A tyrosine sits midway along a largely helical site on the target, a DUF3848 domain-containing protein from Eubacteriales, with aliphatic side chains to one side of it and acidic ones nearby.

Target sequence: MNNEELNTALYQKMKREQDKYRKWLVQCPPEEILSHAYEYVVREDILMSMEELNLPDDQAIALLKQRGPLDDVFKDFSKLETDYMETVCGAIELCAERKASKEQNREVR

Starting design, an 80-residue minibinder: SLFYRVVHQVLDVLISRLVRLIEAGEPTEETIARTIDEVLEAAERYVREQGVEDPEEALDILRRVAKFLYDILAEQLRNN

Computed backbone of the complex, before any changes:
């Protein structure tokens, strides 16, 4: 397979994976459907990006070997998003602790 | 980011309203659509007031989530 064929095959695999995901959601209780709405939309964005993204052969092959490459990409996206918010929270707490420590030292002095 | 925080805040409201609709009784395609429309109308003003970098993209995500939710819940109602 050339690079174009590899990336097309990956896109088609991810598209079939998304179609199965949608069919599964239709069978889920409404509360579960609601909790997956954001994931569904992000998966659609990943698919749209794959139409323009041109992965090197080794990366396309690595994803093609996965059972659920779309799910794998979403999980990594979700980790990146979570790590960002944890970093923001950590920065807030660190700054507040440092300011509170300075105020306490001024009172002692 | 402010962008994703605002998007998730609106999603939480949408989900909460739909959960209450479903728990209160038999939802219909019309009541689901009305609930979604009400949240999206309020969301447009809210998103713009928050000063996000790209309010049109935030609203596009929200509209696509709303369309997904309507399509799936309506399909489920028709199958049941």
């Amino acid at each position: 397979m050339n690079n174009e064929e590899l990336n097309t095959a990956l896109y088609q695999k991810m598209k079939r994976e998304q179609d199965k995901y949608r069919k599964w959601l239709v069978q889920c209780p409404p509360e579960e459907i609601l909790s997956h709405a954001y994931e569904y939309v992000v998966r659609e964005d990943i698919l749209m990006s794959m139409e323009e993204l041109n992965l090197p052969d080794d990366q396309a092959i690595a994803l093609l070997k996965q059972r659920g490459p779309l799910d794998d990409v979403f999980k990594d996206f979700s980790k990146l998003e979570t790590d960002y918010m944890e970093t923001v929270c950590g920065a807030i707490e660190l700054c507040a602790e440092r300011k509170a420590s300075k105020e306490q030292n001024r009172e002692v002095r | 980011s402010l962008f994703y925080r605002v998007v998730h805040q609106v999603l939480d409201v949408l989900i909460s309203r739909l959960v209450r609709l479903i728990e209160a009784g038999e939802p219909t395609e019309e009541t689901i659509a009305r609930t979604i429309d009400e949240v999206l109308e309020a969301a447009e003003r809210y998103v713009r007031e928050q000063g996000v970098e790209d309010p049109e993209e935030a609203l596009d995500i929200l509209r696509r989530v709303a369309k997904f939710l309507y399509d799936i819940l309506a399909e489920q109602l028709r199958n049941n």

Every complex here is a model, and every binding outcome is a prediction drawn from those models, not a measurement.

That tyrosine is the target's Tyr38. The binder's first helix lays His8 and Leu11 against it, then continues past target Leu34 and Pro30. Its third helix runs across the target from Asp45 and Val41 to Val26 and Cys28. This starting sequence is our first working design.

## N80R at the C-terminus

Should N80R be adopted, the target is predicted to be held about equally tightly. The binder's last residue lies in a loop and makes no lasting contact with the target as either asparagine or arginine, so the added charge has no evident partner. The working design keeps Asn80.

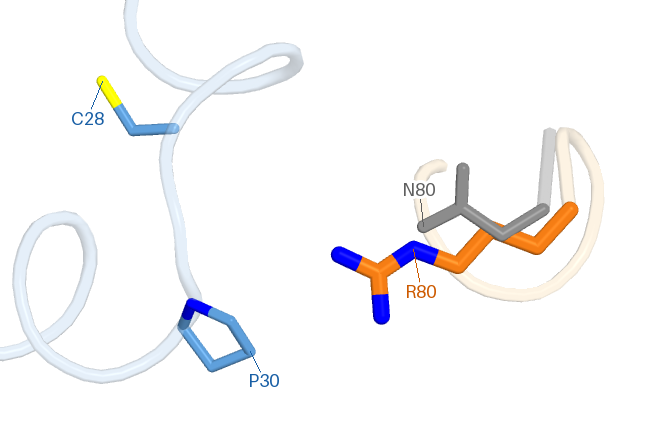
N80R, with the old side chain in gray, the new one in orange, and target Cys28 and Pro30 in blue. Each close-up shows one of several predicted models, with close polar atoms joined by dashes; a bond that most other predictions lack is treated as absent in the text.

## I72E in helix 3

Per the model, binding after I72E moves sharply downward relative to the working design. Binder Ile72 rests against target Arg22, Val26 and Ile33, whereas the glutamate version cannot be placed on the target with any confidence. Presumably a carboxylate beside valine and isoleucine costs more in lost hydration than the arginine can repay. Ile72 stays.

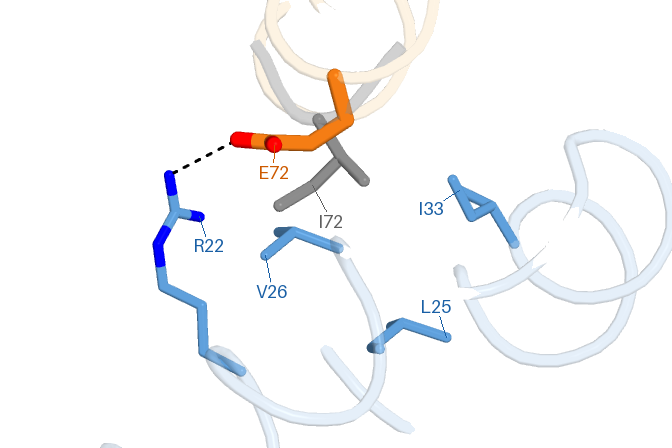
I72E beside target Arg22, Leu25, Val26 and Ile33.

## I61L in helix 3

With I61L, predicted binding improves greatly. Binder Ile61 only grazes target Val41, while leucine lies against target Tyr38, and binder Val65 gains contact with target Ala37 and Tyr38. Moving the side-chain branch one carbon outward probably lets this part of the helix seat better. Leu61 enters the working design.

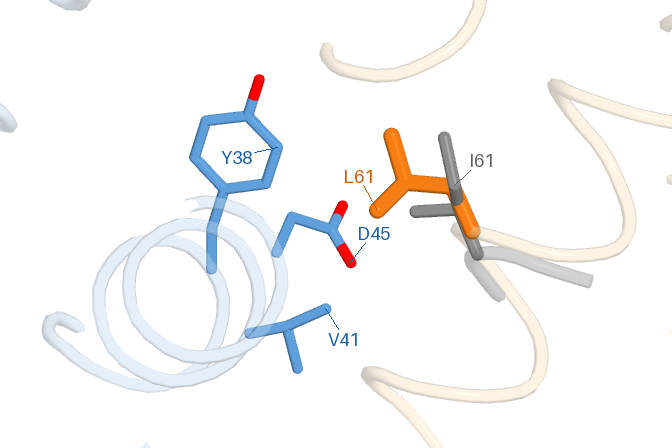
I61L with target Tyr38, Val41 and Asp45.

## E23R, I72A and Q76N

Per the model, combining E23R, I72A and Q76N probably enhances recognition of the target. In binder helix 1, Arg23 forms a salt bridge to target Glu31 where Glu23 had no stable partner. In helix 3, Ala72 gives up the isoleucine's packing and just brushes target Val26 and Ile33. Binder Asn76 retains the glutamine's hydrogen bonds to the backbone of target Val26 and Cys28, and also leans on Ile33. This design cannot apportion the credit, and all three swaps are carried forward.

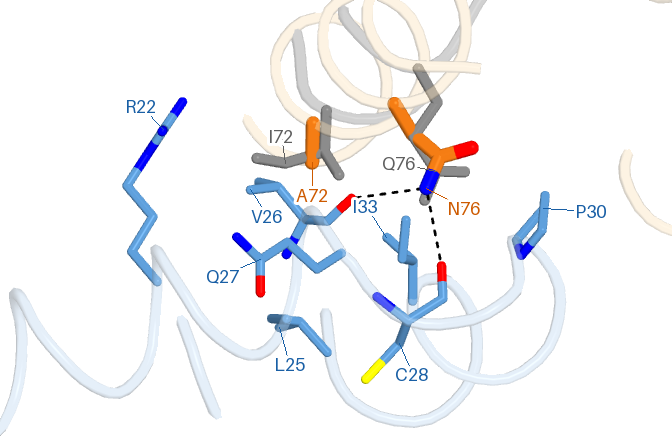
Q76N and I72A with target residues including Arg22, Val26, Cys28 and Ile33.

## A72M in helix 3

With A72M in place, the binder is expected to bind the target far worse. Methionine reaches target Arg22, Leu25 and Val26, where alanine makes only glancing contact with the target. More contact need not mean a better fit, and I suspect the long side chain crowds this end of the helix. Ala72 stays.

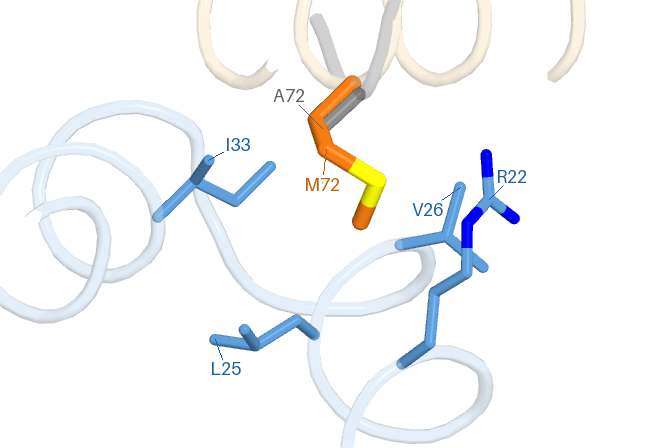
A72M facing target Arg22, Leu25, Val26 and Ile33.

## V65I in helix 3

V65I is a probable wash in the model. Binder Val65 sits against target Ala37 and Val41, and isoleucine keeps both while reaching Tyr38. Both side chains are hydrophobic and beta-branched, and the extra carbon seems to be accommodated without benefit. The working design retains valine.

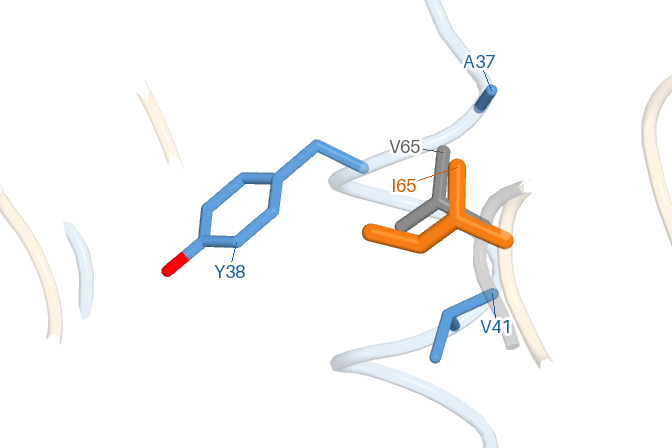
V65I against target Ala37, Tyr38 and Val41.

## V65P in helix 3

Should V65P be adopted, the model has the target held much more weakly. Proline keeps target Val41 but loses Ala37. Farther off, binder Ser1 and Arg5 leave target Tyr84 and Met85, and binder His8 loses its hydrogen bond to target Glu81. Proline lacks the amide hydrogen a helix depends on, so a distortion may be spreading across the interface. Val65 stays.

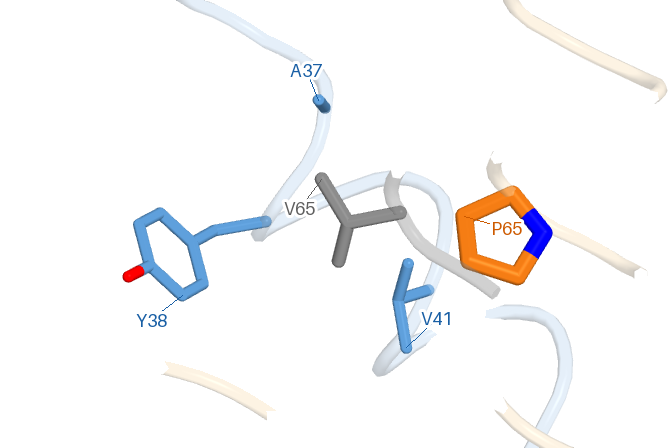
V65P with target Ala37, Tyr38 and Val41.

## H8F, V19E and V65I

After H8F, V19E and V65I together, computed binding moves neither up nor down appreciably. Binder Phe8 still meets target Tyr38 but cannot make the histidine's hydrogen bond to Glu81. Binder Glu19 settles against target Leu34, which valine only skimmed, and binder Ile65 holds target Val41 without Ala37.

Elsewhere, binder Phe68 gains target Ile33, while the binder's N-terminal end loses target Phe77, Tyr84 and Met85. These changes may offset one another or may each matter little. None of the swaps is kept.

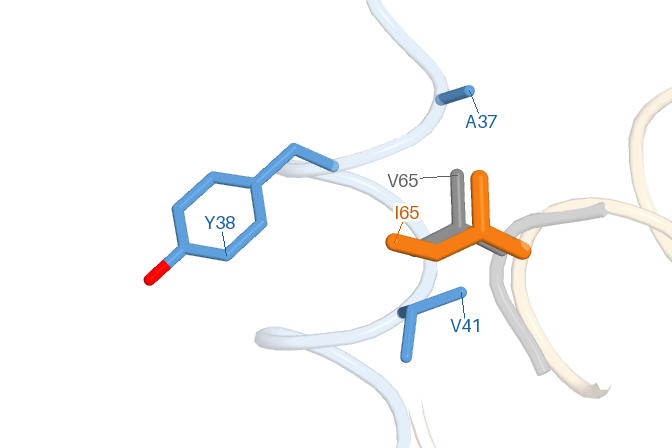
The V65I swap of this design, with target Ala37, Tyr38 and Val41.

## R23E in helix 1

As for R23E, predicted binding is essentially unaffected. Restoring the binder's glutamate removes the salt bridge to target Glu31, so that pairing appears to be worth little, as is common where water competes for charges. The earlier gain from three swaps therefore probably came from I72A, Q76N or both. The working design keeps Arg23.

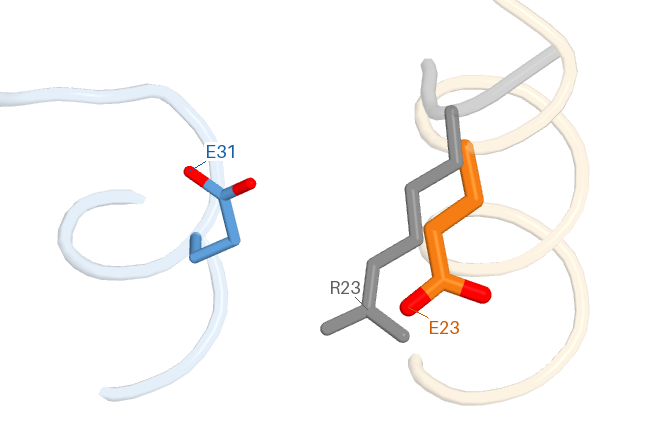
R23E opposite target Glu31.

## P27L in a loop

Per the model, P27L probably enhances recognition of the target. Binder Pro27 has no persistent contact, and leucine only brushes target Pro30. Binder Ile22 gains target Glu31, while binder Arg5 loses target Met85. These small shifts do not clearly explain the gain, though removing proline may let the loop relax. Leu27 is carried forward.

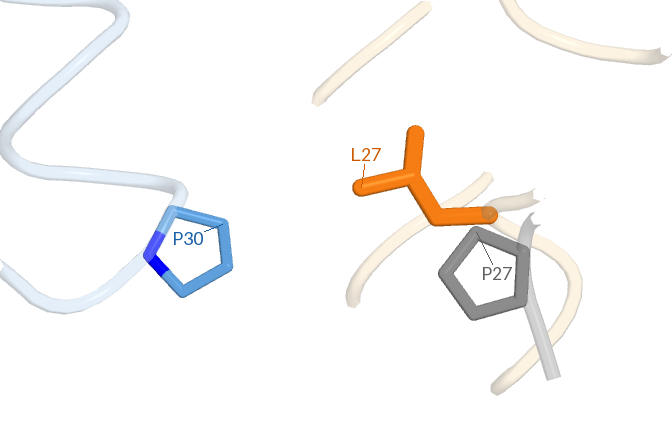
P27L near target Pro30.

## I22Y in helix 1

With I22Y in place, the modelled binder plausibly binds about the same. Binder Ile22 covers target Pro30, Glu31 and Leu34, and tyrosine keeps Pro30 and Glu31 but lets go of Leu34. Its broad ring may make up the difference. Ile22 remains in the working design.

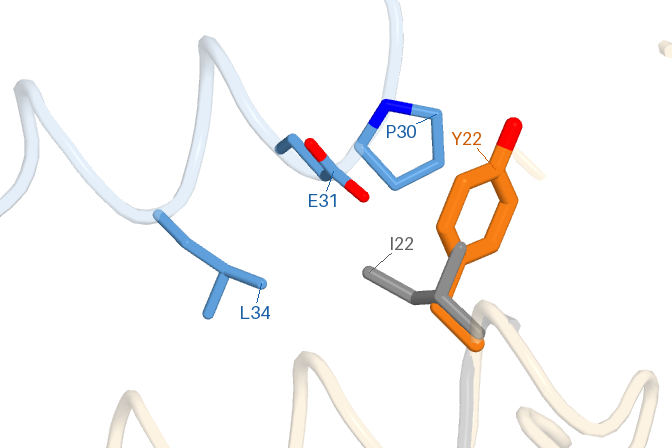
I22Y beside target Pro30, Glu31 and Leu34.

## I15K in helix 1

I15K is a probable improvement in predicted binding. Lysine lies against target Leu34 as isoleucine did, and binder Val65 picks up target Tyr38. The methylenes of a lysine can supply hydrophobic contact while its amine stays in water. That would explain why the charge is tolerated, though the local contacts do not show why it is preferred. Lys15 joins the working design.

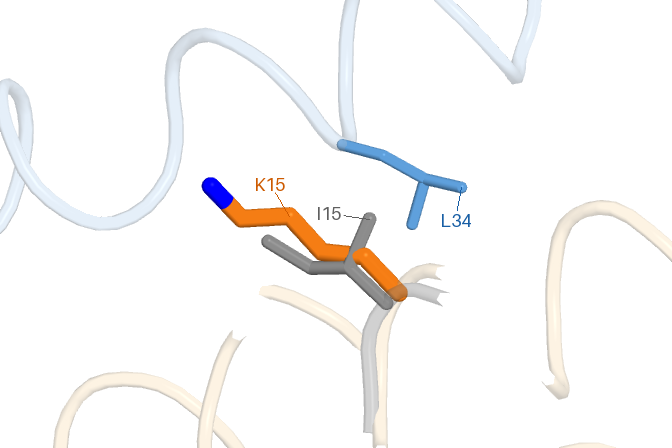
I15K alongside target Leu34.

## R23T, V65I and A72D

Should R23T, V65I and A72D be adopted, the target is expected to be held far more weakly. Binder Thr23 loses the bridge to target Glu31, Ile65 keeps the valine's partners, and binder Asp72 moves onto target Val26 and forms a salt bridge with target Arg22. Binder Ser1 gains target Tyr84, while binder Ile22 loses target Leu34.

Since V65I and the loss of the Glu31 bridge were each harmless earlier, I suspect the aspartate, which puts a charge by hydrophobic surface as I72E did. It is not tested alone, however. The working design is unchanged.

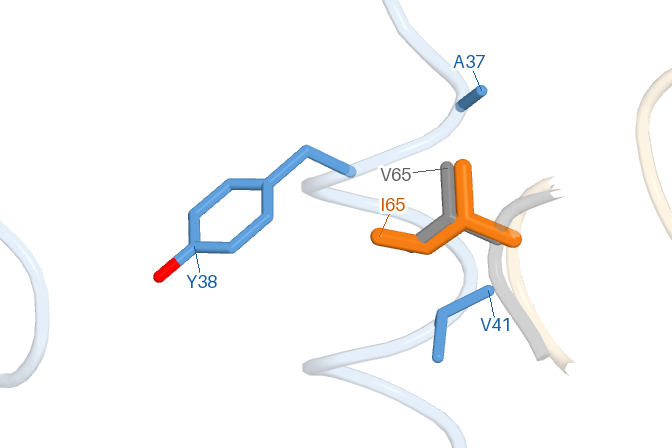
The V65I swap of this combination, against target Ala37, Tyr38 and Val41.

## F68N in helix 3

Per the model, binding after F68N moves downward. Binder Phe68 spans target Leu25, Ala37 and Tyr40, whereas asparagine meets Tyr40 and Val41. A small polar amide probably cannot replace the ring's hydrophobic coverage, and a new contact between binder Ser1 and target Tyr84 does not rescue it. Phe68 stays.

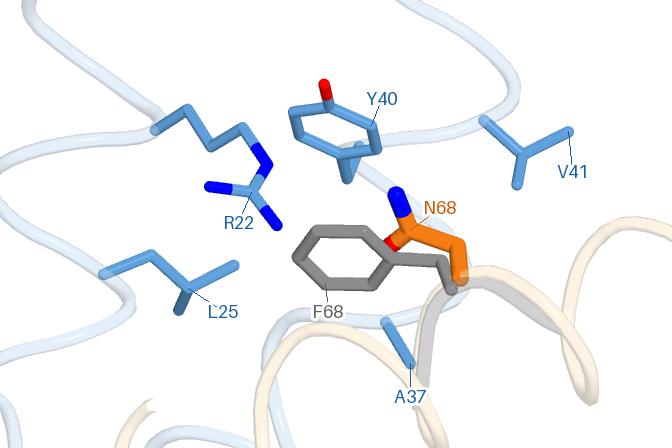
F68N among target Arg22, Leu25, Ala37, Tyr40 and Val41.

## V65Y in helix 3

With V65Y, predicted binding suffers badly. Tyrosine touches target Ala37, Tyr38 and Val41 just as valine does, and binder Phe68 even gains target Ile33. But binder Tyr4, Leu11 and Ile22 come away from target Phe77, Tyr38 and Leu34, respectively. The bulky ring seems to act as a wedge that loosens helix 1. Val65 is retained.

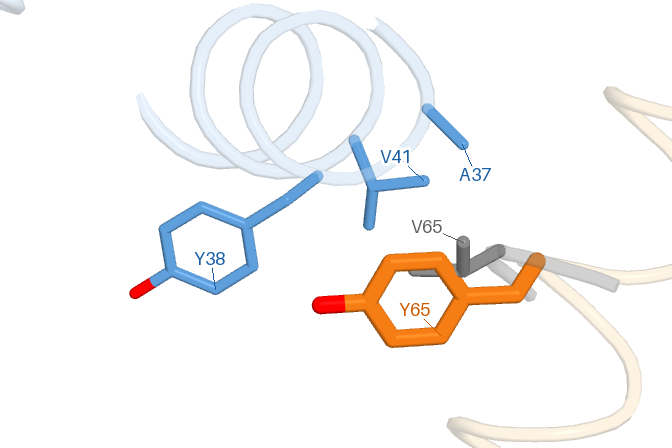
V65Y facing target Ala37, Tyr38 and Val41.

## L73K in helix 3

Per the model, L73K probably impairs recognition of the target, and severely. Binder Leu73 nestles against target Pro30 and Ile33, while lysine hardly reaches Pro30 and abandons Ile33. Binder Ile22 also loses target Leu34. This nonpolar patch apparently suits a branched hydrocarbon and offers an amine no partner. Leu73 stays.

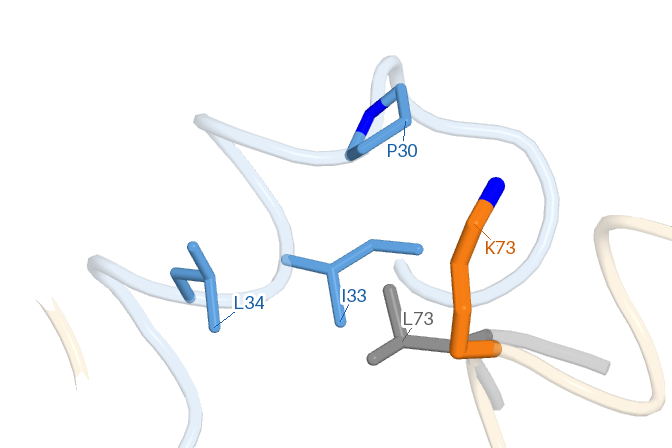
L73K with target Pro30, Ile33 and Leu34.

## H8S, K15L and R23V

With H8S, K15L and R23V in place, the binder is predicted to bind worse. Binder Ser8 loses both the contact with target Tyr38 and the hydrogen bond to Glu81. Binder Leu15 still meets target Leu34, and binder Val23 cannot bridge to target Glu31. Meanwhile binder Leu27 closes on target Pro30, and binder Val65 loses target Tyr38. Given the neutral R23E result, losing His8 or Lys15 is the likelier cause, but the two cannot be separated here. No swap is kept.

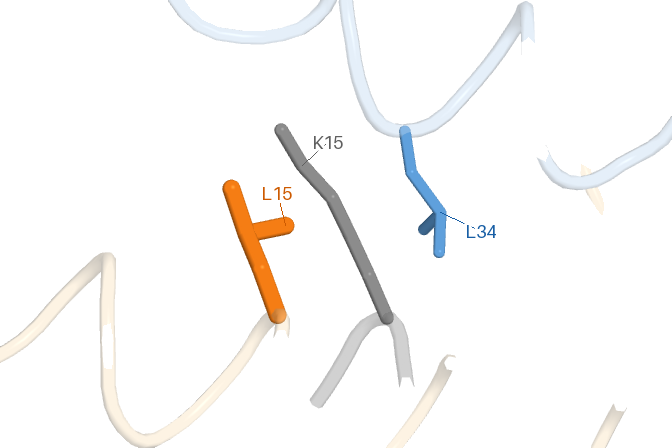
The K15L swap of this design, beside target Leu34.

## F68D in helix 3

F68D is a probable impairment of predicted binding, and a large one. Like asparagine, aspartate keeps target Tyr40 and reaches Val41, but gives up the ring's hold on target Leu25 and Ala37. Binder Arg64 and Val65 also lose target Val41 and Tyr38, respectively, although binder Ser1 settles against target Tyr84 and makes a backbone hydrogen bond to it. Aspartate and asparagine are nearly the same size, so the steeper drop here probably reflects the cost of placing a charge against a largely nonpolar patch. The working design keeps Phe68.

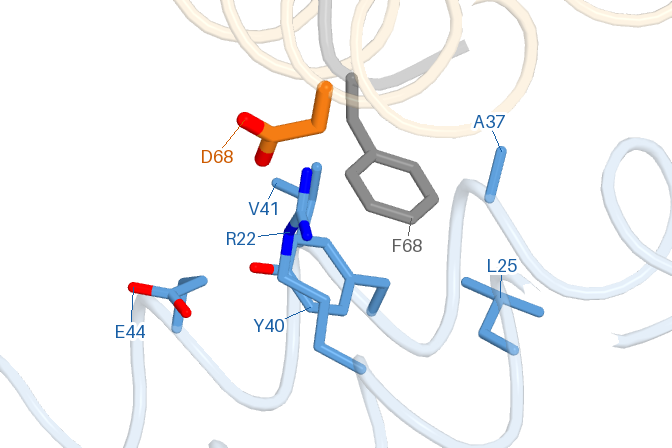
F68D among target Arg22, Leu25, Ala37, Tyr40, Val41 and Glu44.

## The final design and what the target wants

The best design of the series is the one reached with I15K, which also carries E23R, P27L, I61L, I72A and Q76N. It is predicted to bind far better than the start, and its interface is modelled with confidence.

Final sequence: SLFYRVVHQVLDVLKSRLVRLIRAGELTEETIARTIDEVLEAAERYVREQGVEDPEEALDLLRRVAKFLYDALAENLRNN

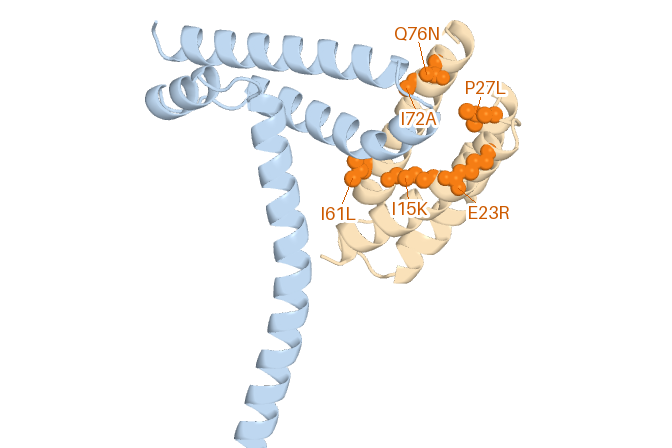
The whole final complex, with the target in pale blue, the binder in pale orange, and side chains that differ from the start as orange spheres.

The predictions favor a hydrophobic face on binder helix 3, sized to fit. Position 65 suits valine or isoleucine against target Ala37, Tyr38 and Val41, and position 68 suits phenylalanine across target Leu25, Ala37 and Tyr40. Binder Leu69 and Leu73 continue that face over target Leu34, Ile33 and Pro30. Leucine is strongly preferred to isoleucine at 61, although it is not among the final design's firm contacts. Alanine at 72 is favored together with Asn76, which hydrogen-bonds to the target backbone. Binder Arg64 and Glu75 flank this face with salt bridges to target Asp45 and Arg22, whose worth is untested.

On helix 1, the favored arrangement has binder His8 and Leu11 on target Tyr38, and binder Lys15, Leu18 and Ile22 on target Leu34, with leucine at 27 in the following loop. Binder position 22 also accepts tyrosine, and 23 takes either charge.

The predictions argue against proline or a large ring at binder position 65, small polar or acidic residues at 68, methionine or an acid at 72, and lysine at 73. On this surface they reward a close hydrophobic fit more reliably than an added contact or salt bridge.